User: A lone histidine sits on a helix of the target, an ArsR family transcriptional regulator from Thermoprotei. How does the starting nanobody meet the surface around it?

Target: MSREQNTEKKLSLKVVYEDPDVVVLRAPNEDQLMEILKNLLKDKPMSVKELHSYLSGLASEDKIRRALTKLVNEGKVYVMNDGKYVIVGLE

Starting nanobody: QLQLVESGGGLVQAGGSLRLSCTASGSADDMGWFRQGPGKEREFVAVINYDGSFTYYVDSVKGRFTISRDNAKNTLYLQMNSLKSEDTAVYYCAATNFGDYIIIYWGKGTRVTVSS

Reply: The structures are computed, and every change in binding described here is a prediction rather than a measurement. Numbering runs sequentially along each chain, not by an antibody scheme.

The histidine, target H52, hydrogen-bonds to binder D30 and lies against binder F54. Binder D100, I102, I104 and W106 pair backbone to backbone with target A27, L25, V23 and D21, like neighbouring strands in a sheet. Each round mutates the baseline, the best nanobody so far.

User: What does Y101→T + I104→F do?

Reply: Y101 rests on target V16, V24 and R26, and I104 pairs with the backbone of target V23. The variant is predicted to bind far more weakly. It has no reliable pose, so lost aromatic packing and crowding by the new ring are only possibilities.

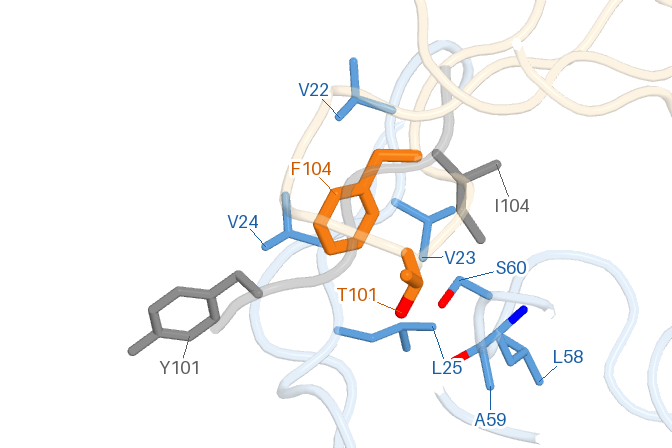
Y101→T + I104→F laid onto the baseline pose near target V23, V24 and L58, with old side chains gray, new ones orange and target residues blue. Here and below, any dashes link polar atoms that lie close in one sampled model; the text follows the consensus of the predictions, so the two can differ.

User: And F54→N + I102→A?

Reply: F54 touches target K49, H52 and E61, while I102 pairs with target L25 and contacts A27 and L58. This pair ranks worse. Its placement is uncertain, but both mutations remove hydrophobic surface, a plausible cost.

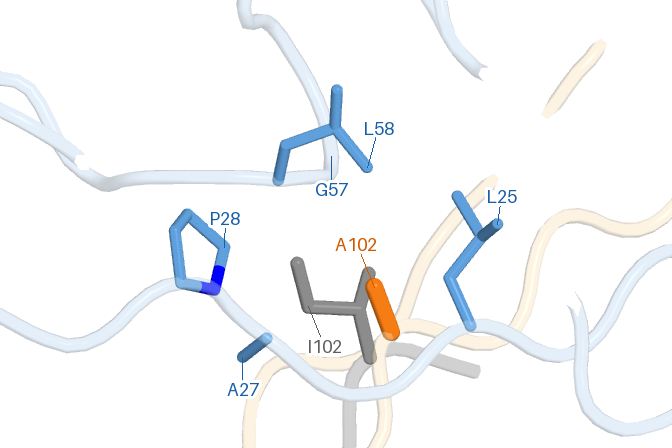
I102→A beside target L25, A27 and L58.

User: What about D30→E + I103→V?

Reply: D30 hydrogen-bonds to target H52, and I103 lies on target V24. The design is predicted to bind better and becomes the baseline. E30 keeps the histidine bond, and both E30 and binder T96 now bond to the backbone of target G57. V103 still covers V24, though binder F44 leaves target R3. Glutamate's longer reach may help, but neither mutation is tested alone.

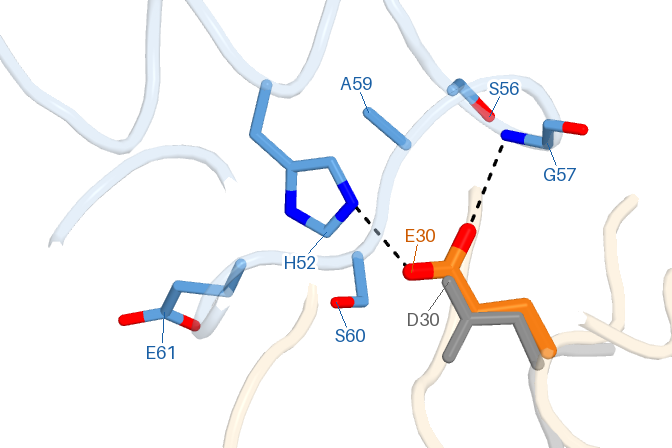
D30→E beside target H52 and G57.

User: How does T96→S + Y105→H fare?

Reply: T96 sits against target G57 and bonds to its backbone, and Y105 leans on target V22. Together the mutations are expected to enhance affinity greatly, and both are carried forward. S96 keeps the G57 contacts and adds target M1, while H105 only grazes target D21 and V22. Binder F34 also meets M1, binder F44 and Y56 engage target R3, and binder F54 leaves target E61. Dropping threonine's methyl group may let the target's N-terminus settle in, though H105 could contribute too.

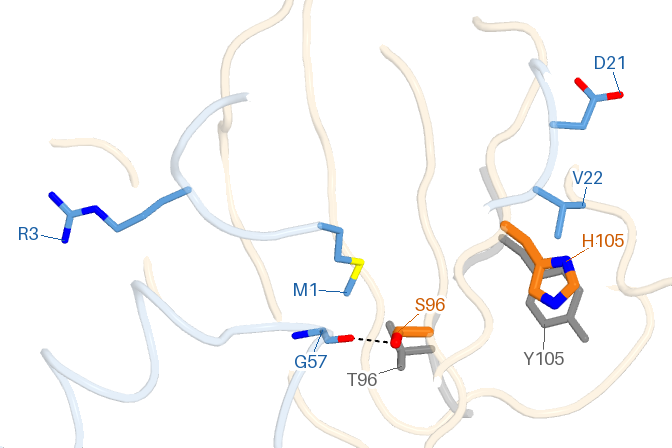
T96→S + Y105→H with target M1, R3, D21, V22 and G57.

User: What happens with S96→I + H105→Y?

Reply: S96 contacts target M1 and G57, and H105 skims target D21 and V22. The result ranks far worse. Y105 regains V22, but I96 loses M1 and the hydrogen bond to G57. Binder E30 also loses its G57 bond, and binder F34 and F44 part from the target's N-terminus. A branched side chain without a hydroxyl probably fits this spot poorly.

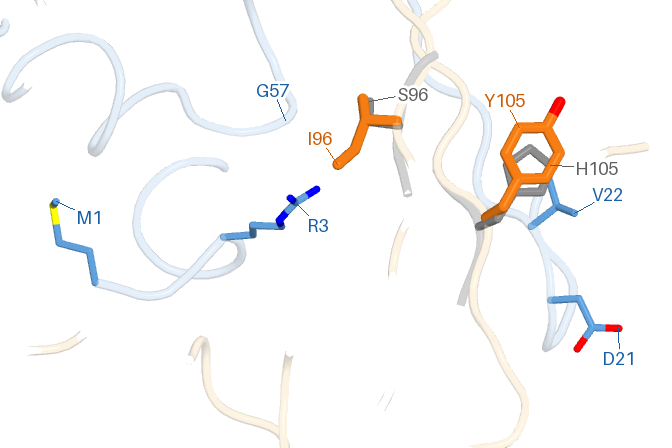
S96→I + H105→Y with target M1, V22 and G57.

User: And E30→Q + S96→I?

Reply: E30 bridges target H52 and G57, while S96 touches target M1 and G57. Binding is predicted to be much weaker. No dependable pose emerges. Glutamine can still hydrogen-bond but lacks the charge, so either that loss or isoleucine's bulk could matter.

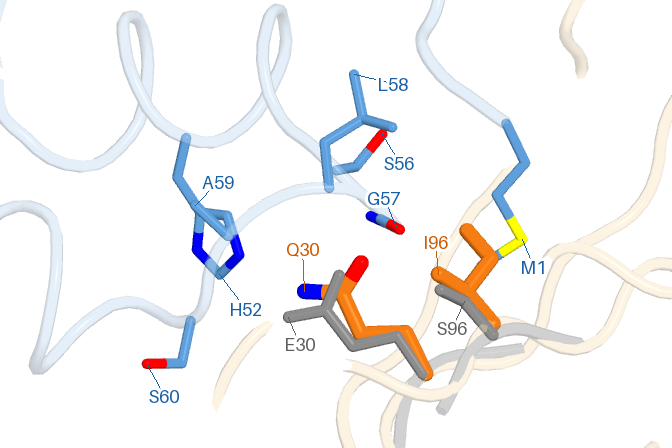
E30→Q + S96→I overlaid on the baseline pose near target M1, H52 and G57.

User: What of E30→S + S96→I?

Reply: Both old residues bond to the backbone of target G57, and E30 also bonds to target H52. This variant ranks far below the baseline, with its position unresolved. Serine may be too short to bridge, although isoleucine at 96 is now common to three large setbacks.

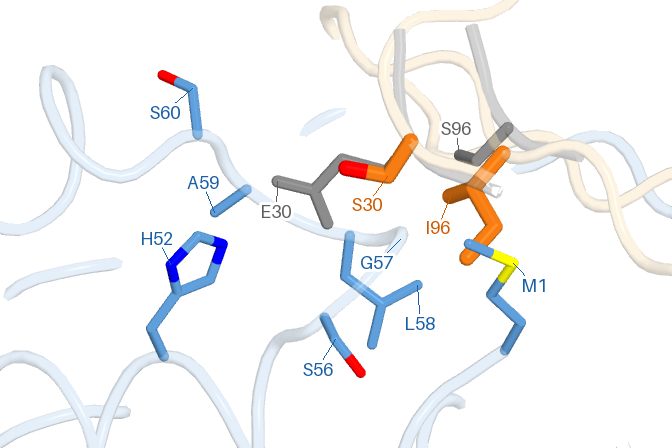
E30→S + S96→I placed on the baseline pose near target M1, H52 and G57.

User: How about E30→G + Y56→R?

Reply: E30 links target H52 and G57, and Y56 bonds to target R3 and touches S53. The pair is predicted to impair binding severely. Its contacts cannot be assigned, but glycine has no side chain to bond with, and arginine might be repelled by target R3 and K49.

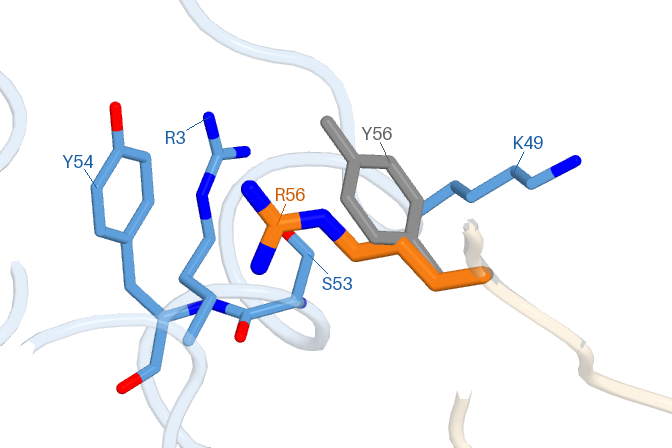
Y56→R laid onto the baseline pose near target R3, K49 and S53.

User: What comes of E30→D + H105→Y?

Reply: E30 reaches target H52 and G57, while H105 brushes target D21 and V22. Restoring these starting residues is predicted to weaken binding. D30 bonds to G57 but not H52, Y105 returns to V22, and binder S96 loses target M1. Aspartate seems able to hold either partner, but too short to hold both; the tyrosine may share the cost.

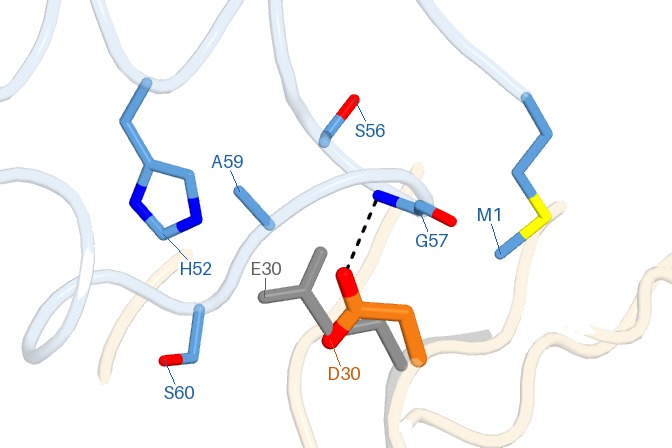
E30→D near target M1, H52 and G57.

User: And Y101→T + I102→V?

Reply: Y101 covers target V16, V24 and R26, and I102 nestles among target L25, A27 and L58. The design is predicted to bind far worse. V102 retains those partners, but T101 keeps only V24. Binder Y56 also loses target R3, and binder S96 loses target M1. Shrinking two neighbours may loosen the wider fit, though neither can be blamed alone.

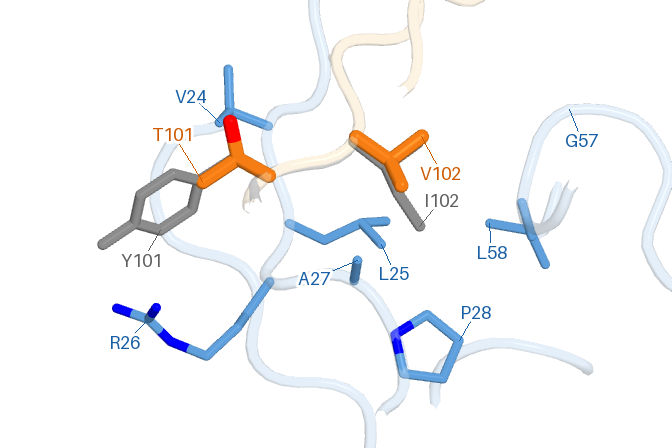
Y101→T + I102→V against target V24, L25, R26, A27 and L58.

User: What does V47→L + G99→I do?

Reply: V47 contacts target S56, and G99 scarcely reaches target A27. The mutations are expected to reduce affinity sharply. With no trustworthy pose, the cause is open: leucine may crowd the target, or the binder's loop may need glycine's flexibility.

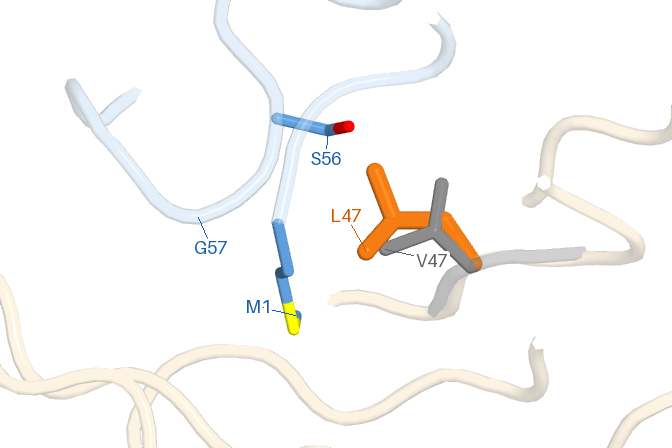
V47→L overlaid on the baseline pose near target M1, S56 and G57.

User: How does E30→R + Y56→F compare?

Reply: E30 hydrogen-bonds to target H52 and G57, and Y56 to target R3. It ranks far worse, and the complex is too uncertain to read. Reversing the charge at 30 and deleting the hydroxyl at 56 could disrupt both polar attachments.

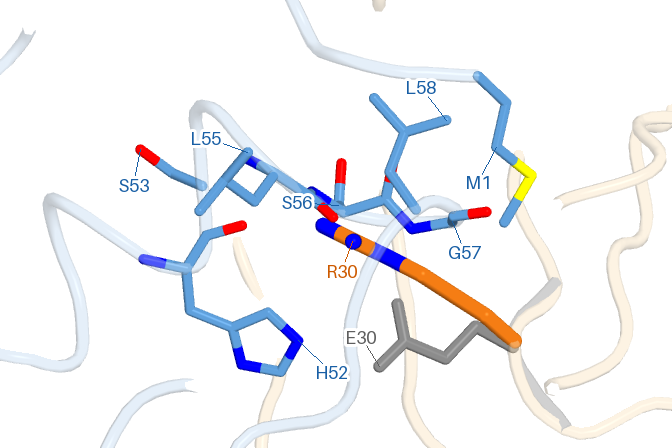
E30→R placed on the baseline pose near target H52, S56 and G57.

User: What about F54→Y + I104→Y?

Reply: F54 rests on target K49 and H52, and I104 pairs with target V23. Much weaker binding is predicted. Y54 adds a hydrogen bond to H52 and touches target E61, while Y104 keeps its pairing and meets target G57 and L58. However, binder F34 and V47 lose target M1 and S56, and binder F44 shifts from target R3 to S53 and S56. The ring at 104 may displace the target's N-terminus, at a cost the new contacts do not repay.

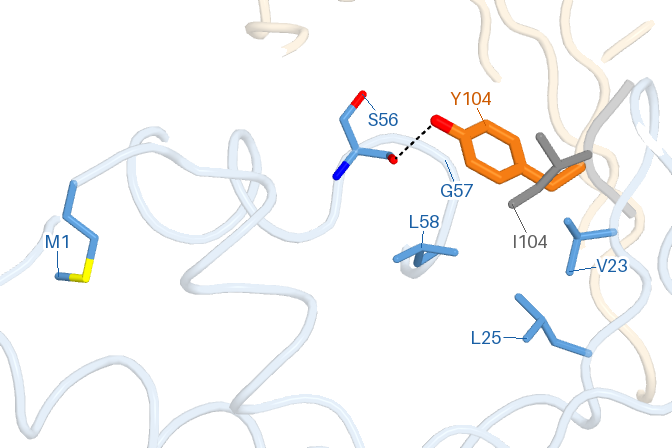
I104→Y among target M1, V23, G57 and L58.

User: And F54→Y + Y56→H?

Reply: F54 lies against target K49 and H52, and Y56 against target R3 and S53. This combination is predicted to bind worse. Y54 again bonds to H52, while H56 turns to K49 and bonds to its backbone. Binder F44 loses R3, and binder A94 and S96 lose target M1, which suggests a looser hold on the N-terminus.

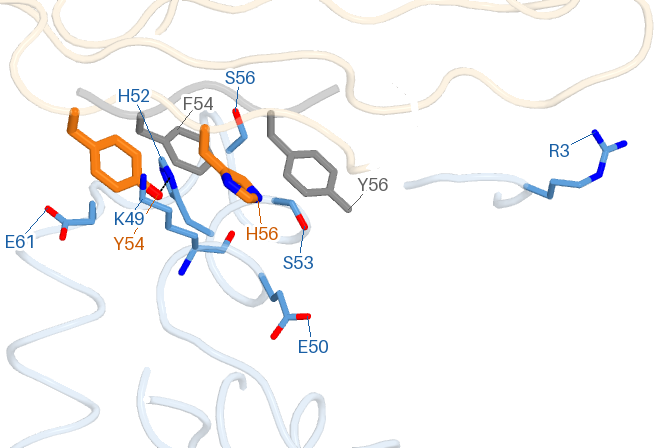
F54→Y + Y56→H with target R3, K49, H52 and E61.

User: What happens with F98→I + Y101→T?

Reply: F98 spans target G57 through S60, and Y101 lies over target V16, V24 and R26. Predicted binding is about unchanged, so the baseline stays. I98 keeps G57, L58 and A59, T101 makes only glancing contact, and binder E30 settles against G57. Y101 thus appears dispensable in this setting. The contacts do not explain why threonine is tolerated here when its earlier pairings rank so poorly.

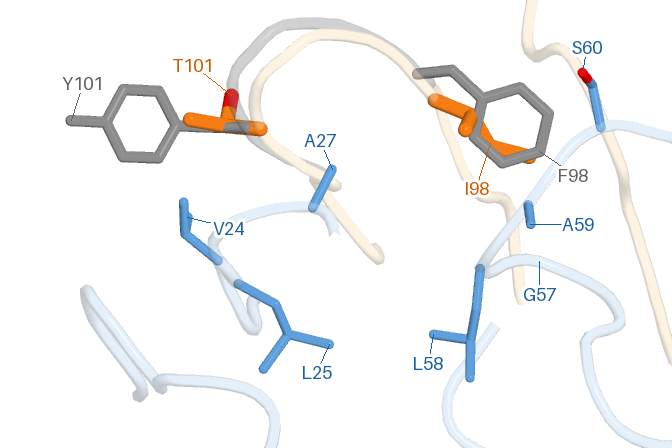
F98→I + Y101→T beside target V24, G57, L58 and A59.

User: How about F54→E + F98→R?

Reply: F54 contacts target K49 and H52, and F98 covers the target loop from G57 to S60. The variant ranks far worse and cannot be placed with confidence. Charged groups are costly to strip of water, so they probably substitute poorly for these rings.

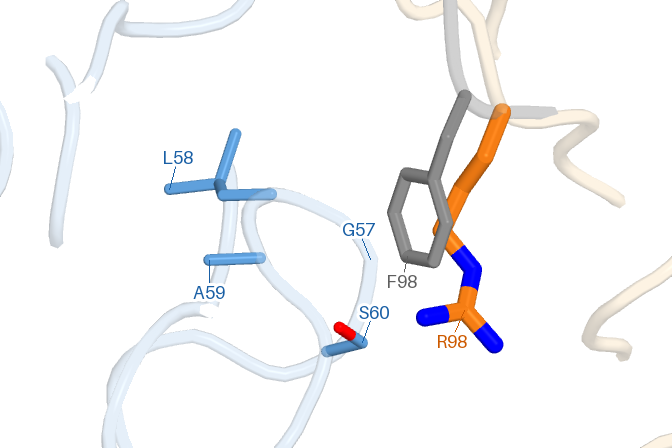
F98→R laid onto the baseline pose near target G57, L58, A59 and S60.

User: What of F98→E + I104→L?

Reply: F98 sits on that same target loop, and I104 bonds to the backbone of target V23. A large drop in affinity is expected. The binding geometry is unclear; a carboxylate may suit the mostly nonpolar loop badly, and leucine's different branching may also matter.

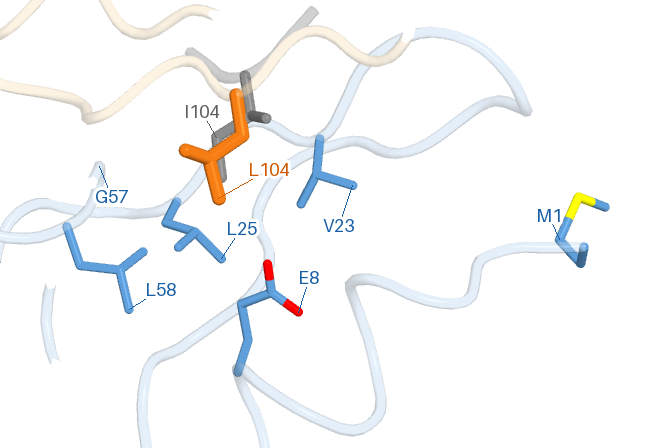
I104→L near target M1, V23, L25 and G57.

User: And A94→V + I104→L?

Reply: A94 touches target M1, and I104 pairs with target V23. This is predicted to impair binding greatly. L104 keeps the pairing and reaches target G57, but V94 has no lasting contact. Binder F34 loses M1, binder V47 loses target S56, and binder Y56 loses its bond to target R3. Even modest changes of shape near M1 seem to unsettle the fit.

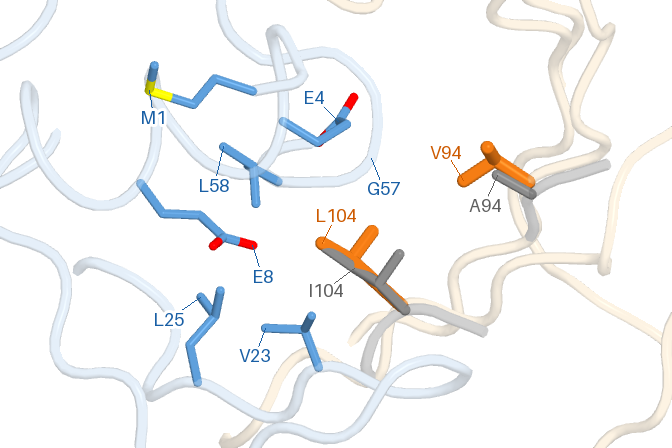
A94→V + I104→L with target M1, V23, L25 and G57.

User: Which design is best overall?

Reply: The one carrying D30→E + T96→S + I103→V + Y105→H. It is predicted to bind far more tightly than the start, and its interface is modelled with confidence.

Final nanobody: QLQLVESGGGLVQAGGSLRLSCTASGSADEMGWFRQGPGKEREFVAVINYDGSFTYYVDSVKGRFTISRDNAKNTLYLQMNSLKSEDTAVYYCAASNFGDYIVIHWGKGTRVTVSS

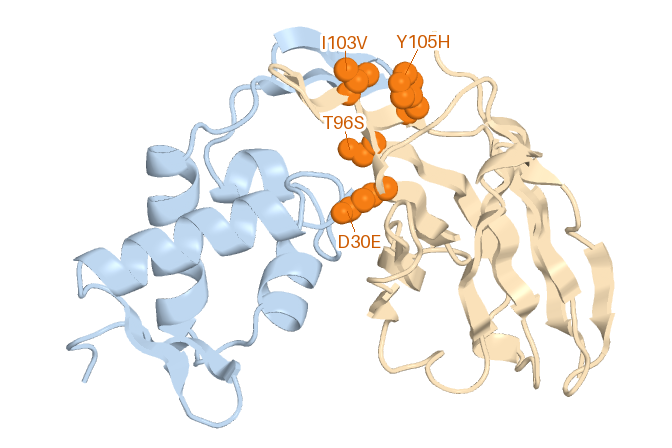
The whole final complex, with the target pale blue, the binder pale orange and side chains that differ from the start as orange spheres.

User: What does this target want from a binder?

Reply: The predictions favor a binder strand, at positions 100 to 106, paired with the target's backbone from D21 to A27. Hydrophobic side chains at 102 and 103 cover target L58 and V24, isoleucine is preferred at 104, and 105 needs little contact.

They also favor glutamate at binder 30, long enough to join target H52 and G57, and small residues at binder 94 and 96, with serine bonding to G57 while leaving room for target M1. Binder F54 supplies a ring against target K49 and H52, binder Y56 holds target R3, and binder 98 suits a hydrophobic side chain.

Since the mutations come in pairs, these preferences are inferences. The predictions argue against added bulk at binder 47, 94, 96, 99 or 104, charges at 54, 56 or 98, a smaller residue at 102, and loss of the acid at 30. They also disfavor gaining contacts at the expense of those with the target's N-terminus.